An antibody Fv against cytochrome c oxidase subunit VIb

The surface this antibody covers is mostly helical, with positively charged arginines set among aromatic side chains and a short stretch of loop alongside. It belongs to subunit VIb of cytochrome c oxidase from Agaricomycetes.

Target sequence: MGWFSSSKPQQPDAASRSDRQKCWDSRDAYFKCLDAAGILTPGEETGARCKAENEVYEQNCAKSWIDYFNKRRVLAEQQKSVLIQADNQRHSARK

Starting Fv: VH: QITLKESGPTLVKPTQTLTLTCTVSGFSLTSNEVNWIRQPPGKALEWLGVIEGSGSTDYNAAFMSRLTITKDNSKNQVVLTMNNMDPVDTATYYCARSLPTSPSEAFDYWGQGTLVTVSS VL: DIQMTQSPSSLSASVGDRVTITCKASQDISDFLAWYQQKPGKAPKLLIYDGIIRATGVPDRFSGSGYGTDFTFTISSLQPEDIATYFCQQYYGLTLTFGQGTKLEIK

Backbone model:
């Protein structure tokens, strides 16, 4: 097992509730930074924009959680558009 | 096949200690969280607490002074102990698993529940 | 503790209707919200988690949306088997809390 000898920080345990809270808070800070920059998709920011927030997010969250949250952010925006479109069609058809 | 099943007494006298056992199958207690939730008749669900894979516990502050959750990983059992029972503690008690494939604490599998009546 | 307030407390609708139920959190809970269906005498069944994700085997007519404090659960075309109480649950806080429920009836 070589990870110990590399002195890398240990990834957070996904099952620990305290690790989840740290992860969630850092995710929210990063996503709020992306919101302020008008960026939907994590990783599309340019330069040093939101870099500090992303670094804390990646330190506090397991990689599988990061992949999940980033995908869900995009899905949530897509789902808003679908729901609005369906509701408009339903109202129009009633007329 | 994932299952959870609550067992224990269905009638408890006021001031007595309730002990309920949740027997699980189809998943490991060392890598999954199990929660206790209760539902008084006709009322909202109340989360009581959780035991993590590590054995760490968290409790609802309203119950933490009289509530203990323990487990035996090798027996697939999670045990709820609730002291000083009162008639207002009459409820259906459930054990439930936190969703394992997401950081979510939504509950994907529930036991069938057991009604515990607290009455003289 | 984070309080979850559902609206309406009960509603009656016809088969085929679009049904909308809302939950409001007493503070920002991000997207850490689930929706459950509970039929009389049964354990709750998870329908939606993390605000928008349908649980396995849940029909497409069930959907969720929202972020922060205001969340919406929708049944796009009500079916007879959807008679139940529906409620939300937040898991942002250390203590997990549930909405009081919305009783759905078919008229």
């Amino acid at each position: 097992m070589g990870w110990f000898s590399s002195s890398k920080p240990q990834q957070p345990d996904a099952a620990s509730r305290s690790d989840r809270q740290k992860c969630w808070d850092s995710r929210d800070a990063y996503f709020k930074c992306l919101d302020a920059a008008g960026i939907l998709t994590p990783g599309e920011e340019t330069g040093a924009r939101c870099k500090a927030e992303n670094e804390v997010y990646e330190q506090n969250c397991a990689k599988s959680w990061i992949d999940y949250f980033n995908k869900r952010r995009v899905l949530a925006e897509q789902q808003k558009s679908v729901l609005i479109q369906a509701d408009n069609q339903r109202h129009s058809a009633r007329k | 096949q994932i299952t959870l099943k609550e067992s224990g007494p269905t009638l408890v006298k006021p001031t007595q200690t309730l002990t309920l056992t949740c027997t699980v199958s189809g998943f490991s207690l060392t890598s999954n969280e199990v929660n206790w939730i209760r539902q008084p008749p006709g009322k909202a669900l109340e989360w009581l607490g959780v035991i993590e894979g590590s054995g760490s516990t968290d409790y609802n502050a309203a119950f933490m002074s009289r509530l203990t959750i323990t487990k035996d990983n090798s027996k697939n059992q999670v045990v709820l102990t609730m002291n000083n029972m009162d008639p207002v503690d009459t409820a259906t008690y459930y054990c439930a698993r936190s969703l394992p494939t997401s950081p979510s604490e939504a509950f994907d599998y529930w036991g069938q529940g057991t009604l515990v009546t607290v009455s003289s | 503790d984070i309080q979850m307030t559902q609206s309406p407390s009960s509603l009656s609708a016809s088969v085929g209707d679009r049904v909308t139920i809302t939950c409001k959190a007493s503070q920002d809970i991000s997207d850490f919200l689930a929706w459950y269906q509970q039929k009389p005498g049964k354990a709750p069944k998870l329908l939606i988690y993390d605000g928008i994700i349908r649980a396995t085997g849940v029909p497409d007519r069930f959907s969720g949306s929202g972020y922060g404090t205001d969340f919406t659960f929708t049944i796009s075309s009500l079916q007879p088997e959807d008679i139940a109480t529906y409620f939300c649950q937040q898991y942002y806080g250390l203590t997990l809390t549930f909405g009081q429920g919305t009783k759905l009836e078919i008229k």

Every structure and outcome here is a computed prediction, with no measurement behind it. Residues are numbered sequentially along each chain, without an antibody numbering scheme.

In the starting model, heavy-chain E33, D58 and E105 form salt bridges in the patch made by target R17 and R20, while the light chain reaches target W24, R27, Y68, F69 and R72. Each mutant is built from the best design so far, the incumbent, and compared with it.

1. Problem: How does light-chain D31R+I53T fare? Solution: It ranks far lower. Light-chain D31 forms salt bridges with target R27 and R72, and light-chain I53 rests against R72. The mutant has no reliable pose. Repulsion between arginines is a plausible cause, but the two mutations cannot be judged separately.

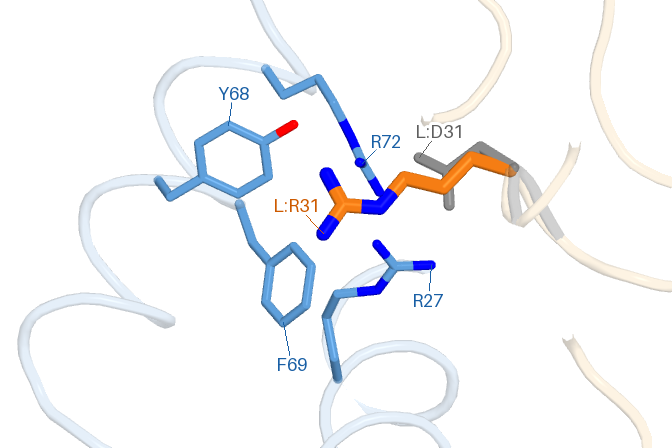
Light-chain D31R overlaid on the earlier pose, with the old side chain gray, the new one orange, and target R27, Y68, F69 and R72 blue. In every panel, a dashed line is a polar contact in that particular model; some don't hold up in repeat predictions, and the text doesn't count them.

2. Problem: What does light-chain S30D+Y92T do? Solution: The pair ranks far below the incumbent. Light-chain S30 and Y92 hydrogen-bond to target R27 and D25, respectively. The mutant cannot be placed confidently, so the fate of either bond is unknown.

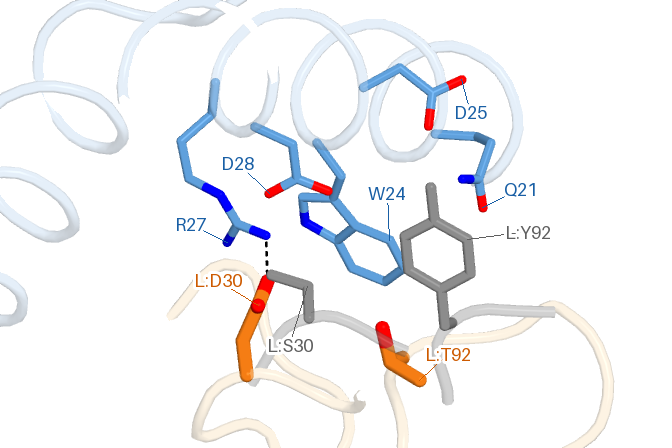
Light-chain S30D+Y92T beside target W24, D25, R27 and D28.

3. Problem: Where does heavy-chain E52N+P103W land? Solution: It ranks lower. Heavy-chain E52 touches target S16 and R17 and hydrogen-bonds to the R17 backbone, while heavy-chain P103 lies against target W65, Y68 and F69. Lost charge or added bulk could be responsible, but the new pose is too uncertain to tell.

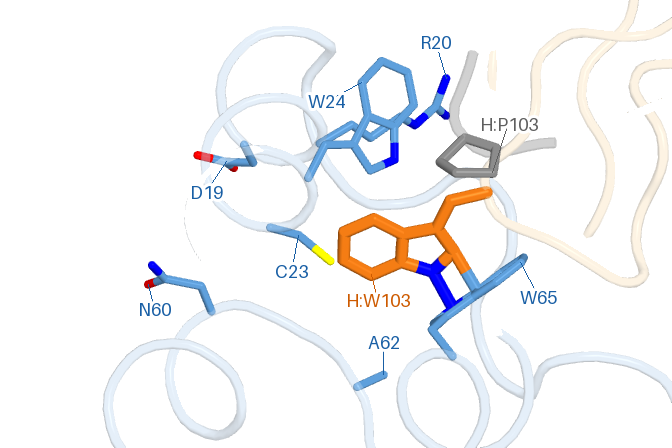
Heavy-chain P103W with target R20, C23, W24 and W65.

4. Problem: What about light-chain D31L alone? Solution: This mutant ranks lower. Leucine cannot form aspartate's salt bridges to target R27 and R72, and no dependable pose emerges. It seems to offer too little in exchange for the charge.

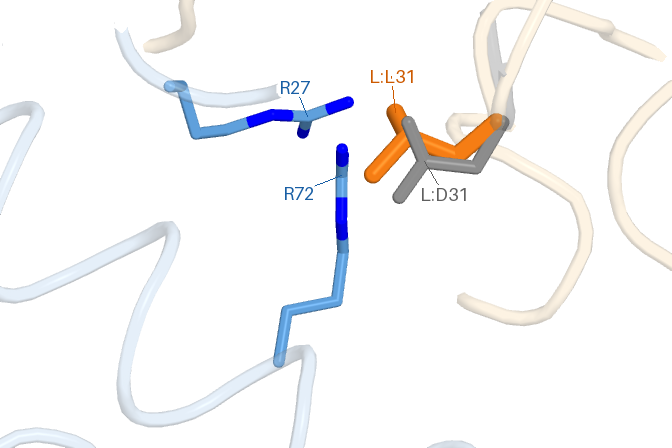
Light-chain D31L overlaid on the earlier pose, near target R27 and R72.

5. Problem: How does light-chain Y92F compare? Solution: It falls below the incumbent. Phenylalanine keeps the ring but lacks the hydroxyl for tyrosine's hydrogen bond to target D25. That suggests a useful polar contact, although the mutant's placement is unresolved.

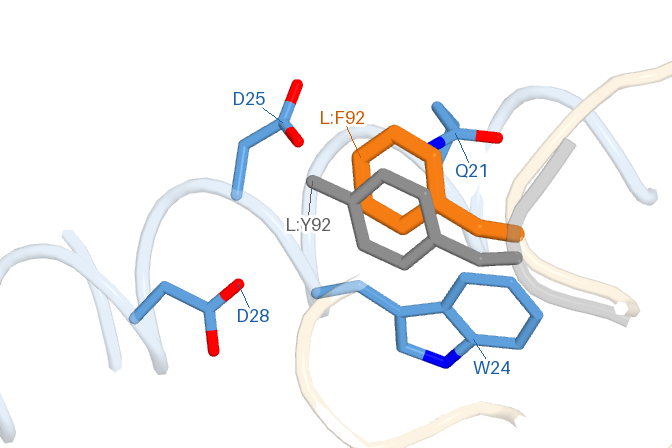
Light-chain Y92F near target Q21, W24, D25 and D28.

6. Problem: What follows from light-chain F32H? Solution: It ranks higher and becomes the incumbent. Phenylalanine touches target W24, R27 and F69, whereas the smaller, more polar histidine touches only W24. Heavy-chain E105 also comes to rest on W24, but light-chain I52, I53 and Y92 lose their respective contacts with target Q79, R72 and D25. These changes do not readily explain the gain.

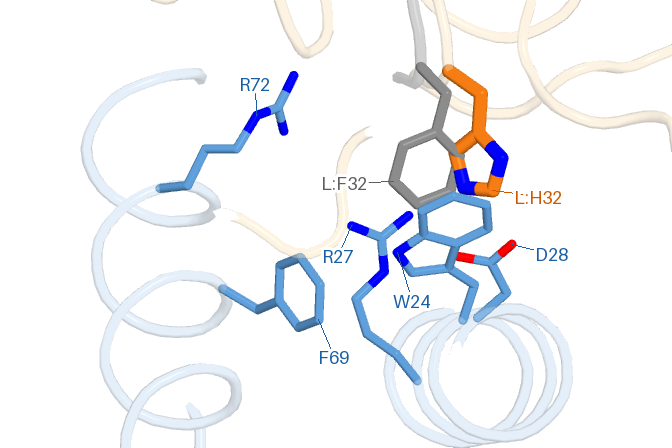
Light-chain F32H among target W24, R27, F69 and R72.

7. Problem: How does heavy-chain P103L fare? Solution: It ranks lower. In this incumbent, the proline meets target R20, W24, W65 and F69. Leucine keeps those partners and adds target C23, but the pose shifts. Its shape may fit less well despite the longer reach.

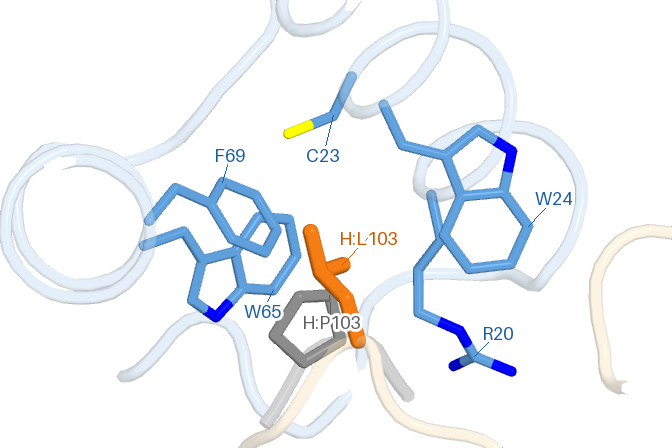
Heavy-chain P103L with target R20, C23, W24, W65 and F69.

8. Problem: What happens with heavy-chain S31E + light-chain D50P? Solution: The mutant ranks far lower. Heavy-chain S31 has no consistent target contact, whereas light-chain D50 packs against and hydrogen-bonds with target Y68 and R72. Proline removes a carboxylate and constrains the backbone, making it the likelier cause, but it is not tested alone and the mutant has no trustworthy pose.

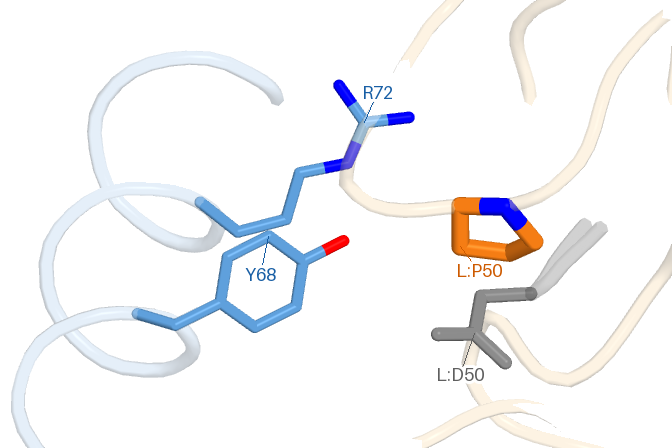
Light-chain D50P beside target Y68 and R72.

9. Problem: Where does light-chain H32F+L94G land? Solution: It ranks higher, and both mutations carry forward. The restored light-chain F32 touches target R27 as well as W24, and light-chain G94 keeps leucine's backbone hydrogen bond to target R17. Contacts around target R72 rearrange, including a regained salt bridge from light-chain D50. Only L94G now separates the incumbent from the start, so it accounts for the net gain, perhaps by letting the loop settle more freely.

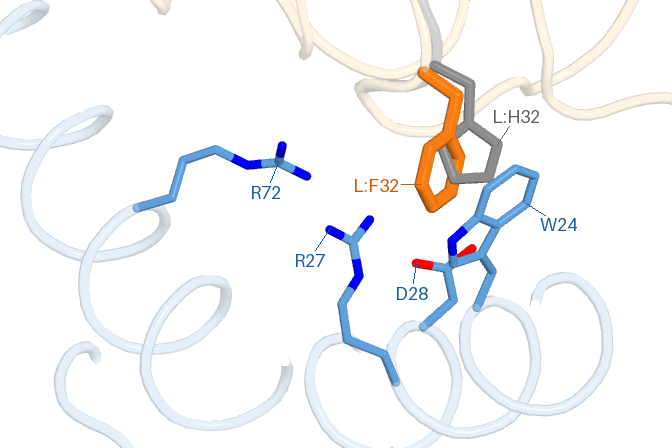
Light-chain H32F with target W24, R27, D28 and R72.

10. Problem: What does light-chain D31F do? Solution: It ranks higher and takes over as incumbent. Salt bridges to target R27 and R72 give way to packing against target Y68, F69 and R72. The pose shifts, bringing light-chain F32 onto target F69 and light-chain Y67 onto target A76, while the heavy chain loses some contact with target R17 and W24. A flat ring can lie against both aromatics and arginine, which may explain the contrast with leucine, though that was tested in a different background.

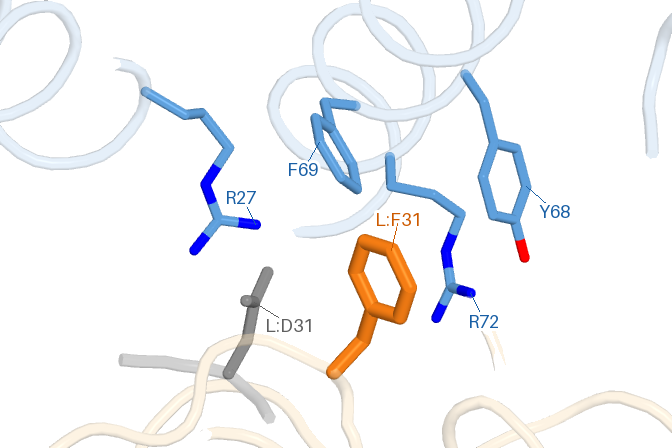
Light-chain D31F among target R27, Y68, F69 and R72.

11. Problem: How does light-chain D50T compare? Solution: It ranks far lower. Threonine keeps the hydrogen bonds to target Y68 and R72 and adds another to R72, but loses aspartate's packing against Y68. That fit, or a negative charge near the arginine, may matter more than extra hydrogen bonding.

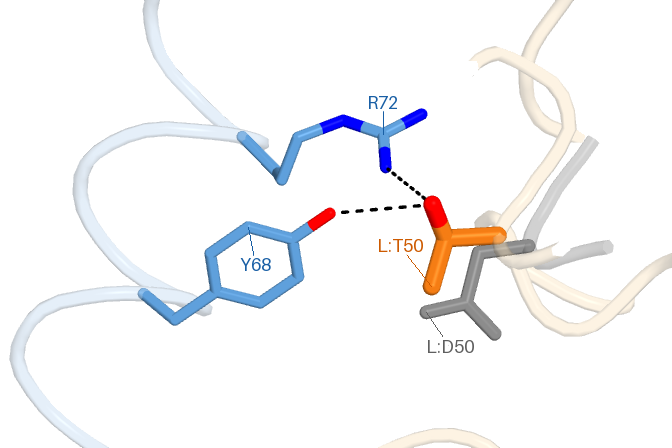
Light-chain D50T next to target Y68 and R72.

12. Problem: What about light-chain F31W? Solution: It drops far below the incumbent. Phenylalanine nestles against target Y68, F69 and R72, while the tryptophan mutant finds no convincing pose. The larger ring may not fit there.

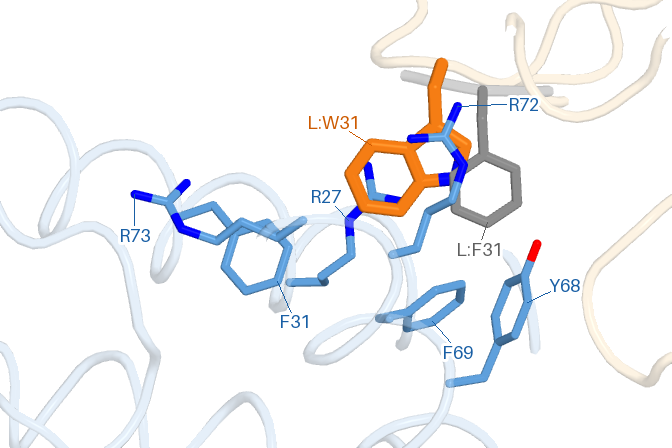
Light-chain F31W with target R27, Y68, F69 and R72.

13. Problem: What follows from heavy-chain S102F? Solution: The rank is about the same, so the incumbent stays. Serine touches only target W65. Phenylalanine also reaches target R20 and W24, but heavy-chain E105 stops packing against R20, so the changes may cancel.

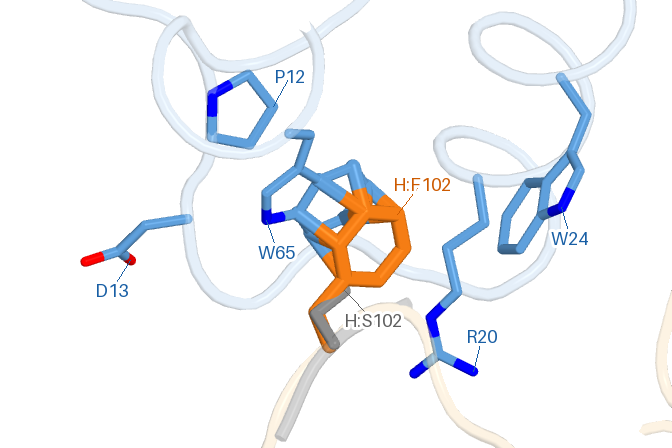
Heavy-chain S102F near target R20, W24 and W65.

14. Problem: How does heavy-chain S102R + light-chain F31E fare? Solution: The combination ranks far lower. Heavy-chain position 102 trades target W65 for Y68. Light-chain E31 forms a salt bridge with target R27 and still touches R72, but gives up the ring's contacts with Y68 and F69. Light-chain S30 and Y67 also lose their target contacts. The salt bridge may be poor compensation for aromatic packing, though either mutation could drive the fall.

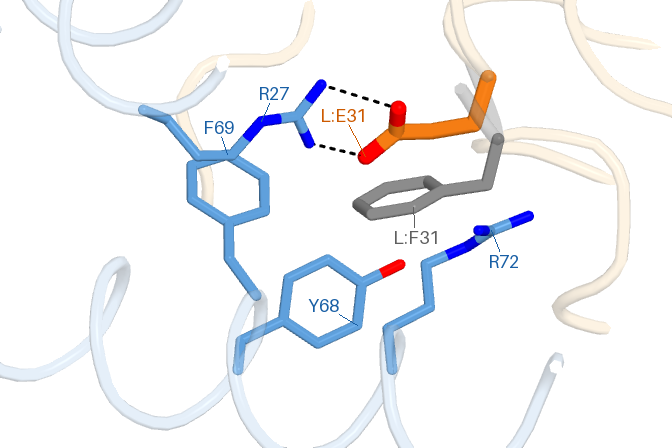
Light-chain F31E among target R27, Y68, F69 and R72.

15. Problem: Where does heavy-chain P103I land? Solution: It comes out about level and is not kept. Proline now touches target W24, Y68 and F69, and isoleucine exchanges W24 for W65. One aromatic partner seems to stand in for another.

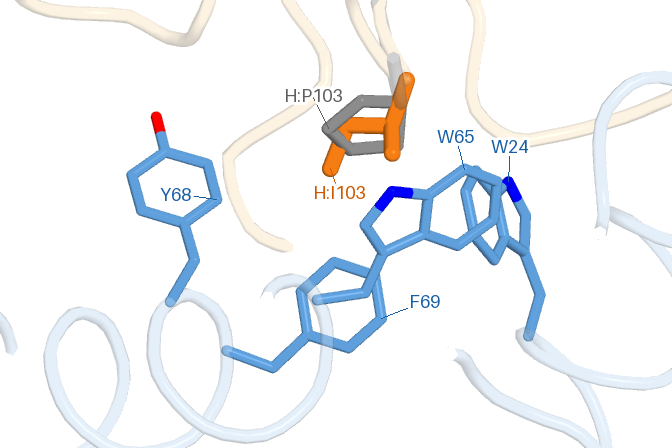
Heavy-chain P103I with target W24, W65, Y68 and F69.

16. Problem: What does heavy-chain T101V do? Solution: The rank is essentially unchanged, and threonine stays. It touches target P12, whereas the similarly sized valine makes no lasting contact. This loop contact appears to contribute little.

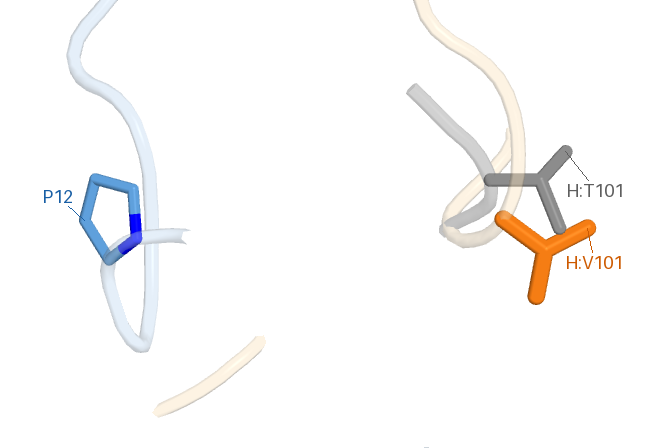
Heavy-chain T101V and target P12.

17. Problem: How does light-chain D50G compare? Solution: It ranks far lower. The backbone hydrogen bond with target R72 survives, but the packing and hydrogen bond to target Y68 disappear. As with threonine, the result points to a need for aspartate's shape or charge.

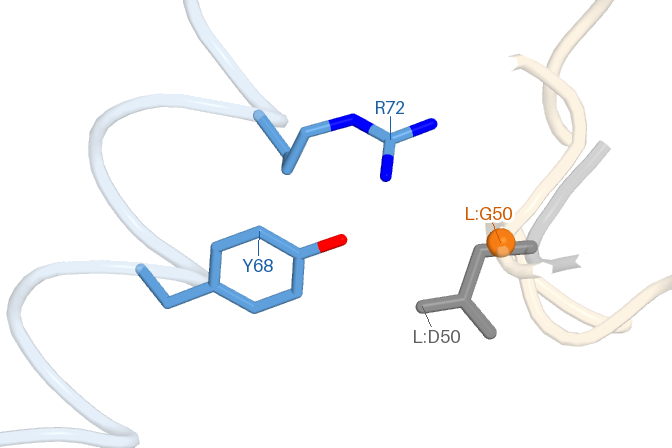
Light-chain D50G beside target Y68 and R72.

The best design is mutant 10, which carries light-chain D31F+L94G. It ranks far higher than the start, and its interface is predicted with moderate confidence.

Final Fv: VH: QITLKESGPTLVKPTQTLTLTCTVSGFSLTSNEVNWIRQPPGKALEWLGVIEGSGSTDYNAAFMSRLTITKDNSKNQVVLTMNNMDPVDTATYYCARSLPTSPSEAFDYWGQGTLVTVSS VL: DIQMTQSPSSLSASVGDRVTITCKASQDISFFLAWYQQKPGKAPKLLIYDGIIRATGVPDRFSGSGYGTDFTFTISSLQPEDIATYFCQQYYGGTLTFGQGTKLEIK

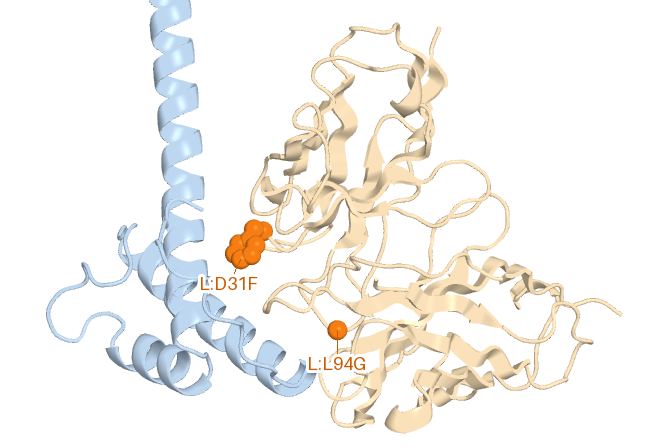
The final complex, with the target pale blue, the binder pale orange and the positions changed from the start as orange spheres.

The predictions favor a binder that meets this target with both acidic and aromatic side chains. Heavy-chain E33, D58 and E105 supply the salt bridges around target R17 and R20, with heavy-chain W47, V50 and E52 packed against R17, although none of these is varied alone. At target Y68, F69 and R72, the preferred partners are phenylalanine at light-chain 31 and aspartate at light-chain 50. Glycine suits light-chain 94, where the backbone makes the contact, and tyrosine suits light-chain 92, which hydrogen-bonds to target D28 in the final model.

There is more latitude at light-chain 32, where either histidine or phenylalanine covers target W24, and in the heavy chain, where T101V, S102F and P103I each make little difference. The predictions argue against leucine at heavy-chain 103, leucine or tryptophan at light-chain 31, and the tested replacements of light-chain D50 and Y92. Arginine and glutamate at light-chain 31 also look best avoided, though each appears only alongside another mutation.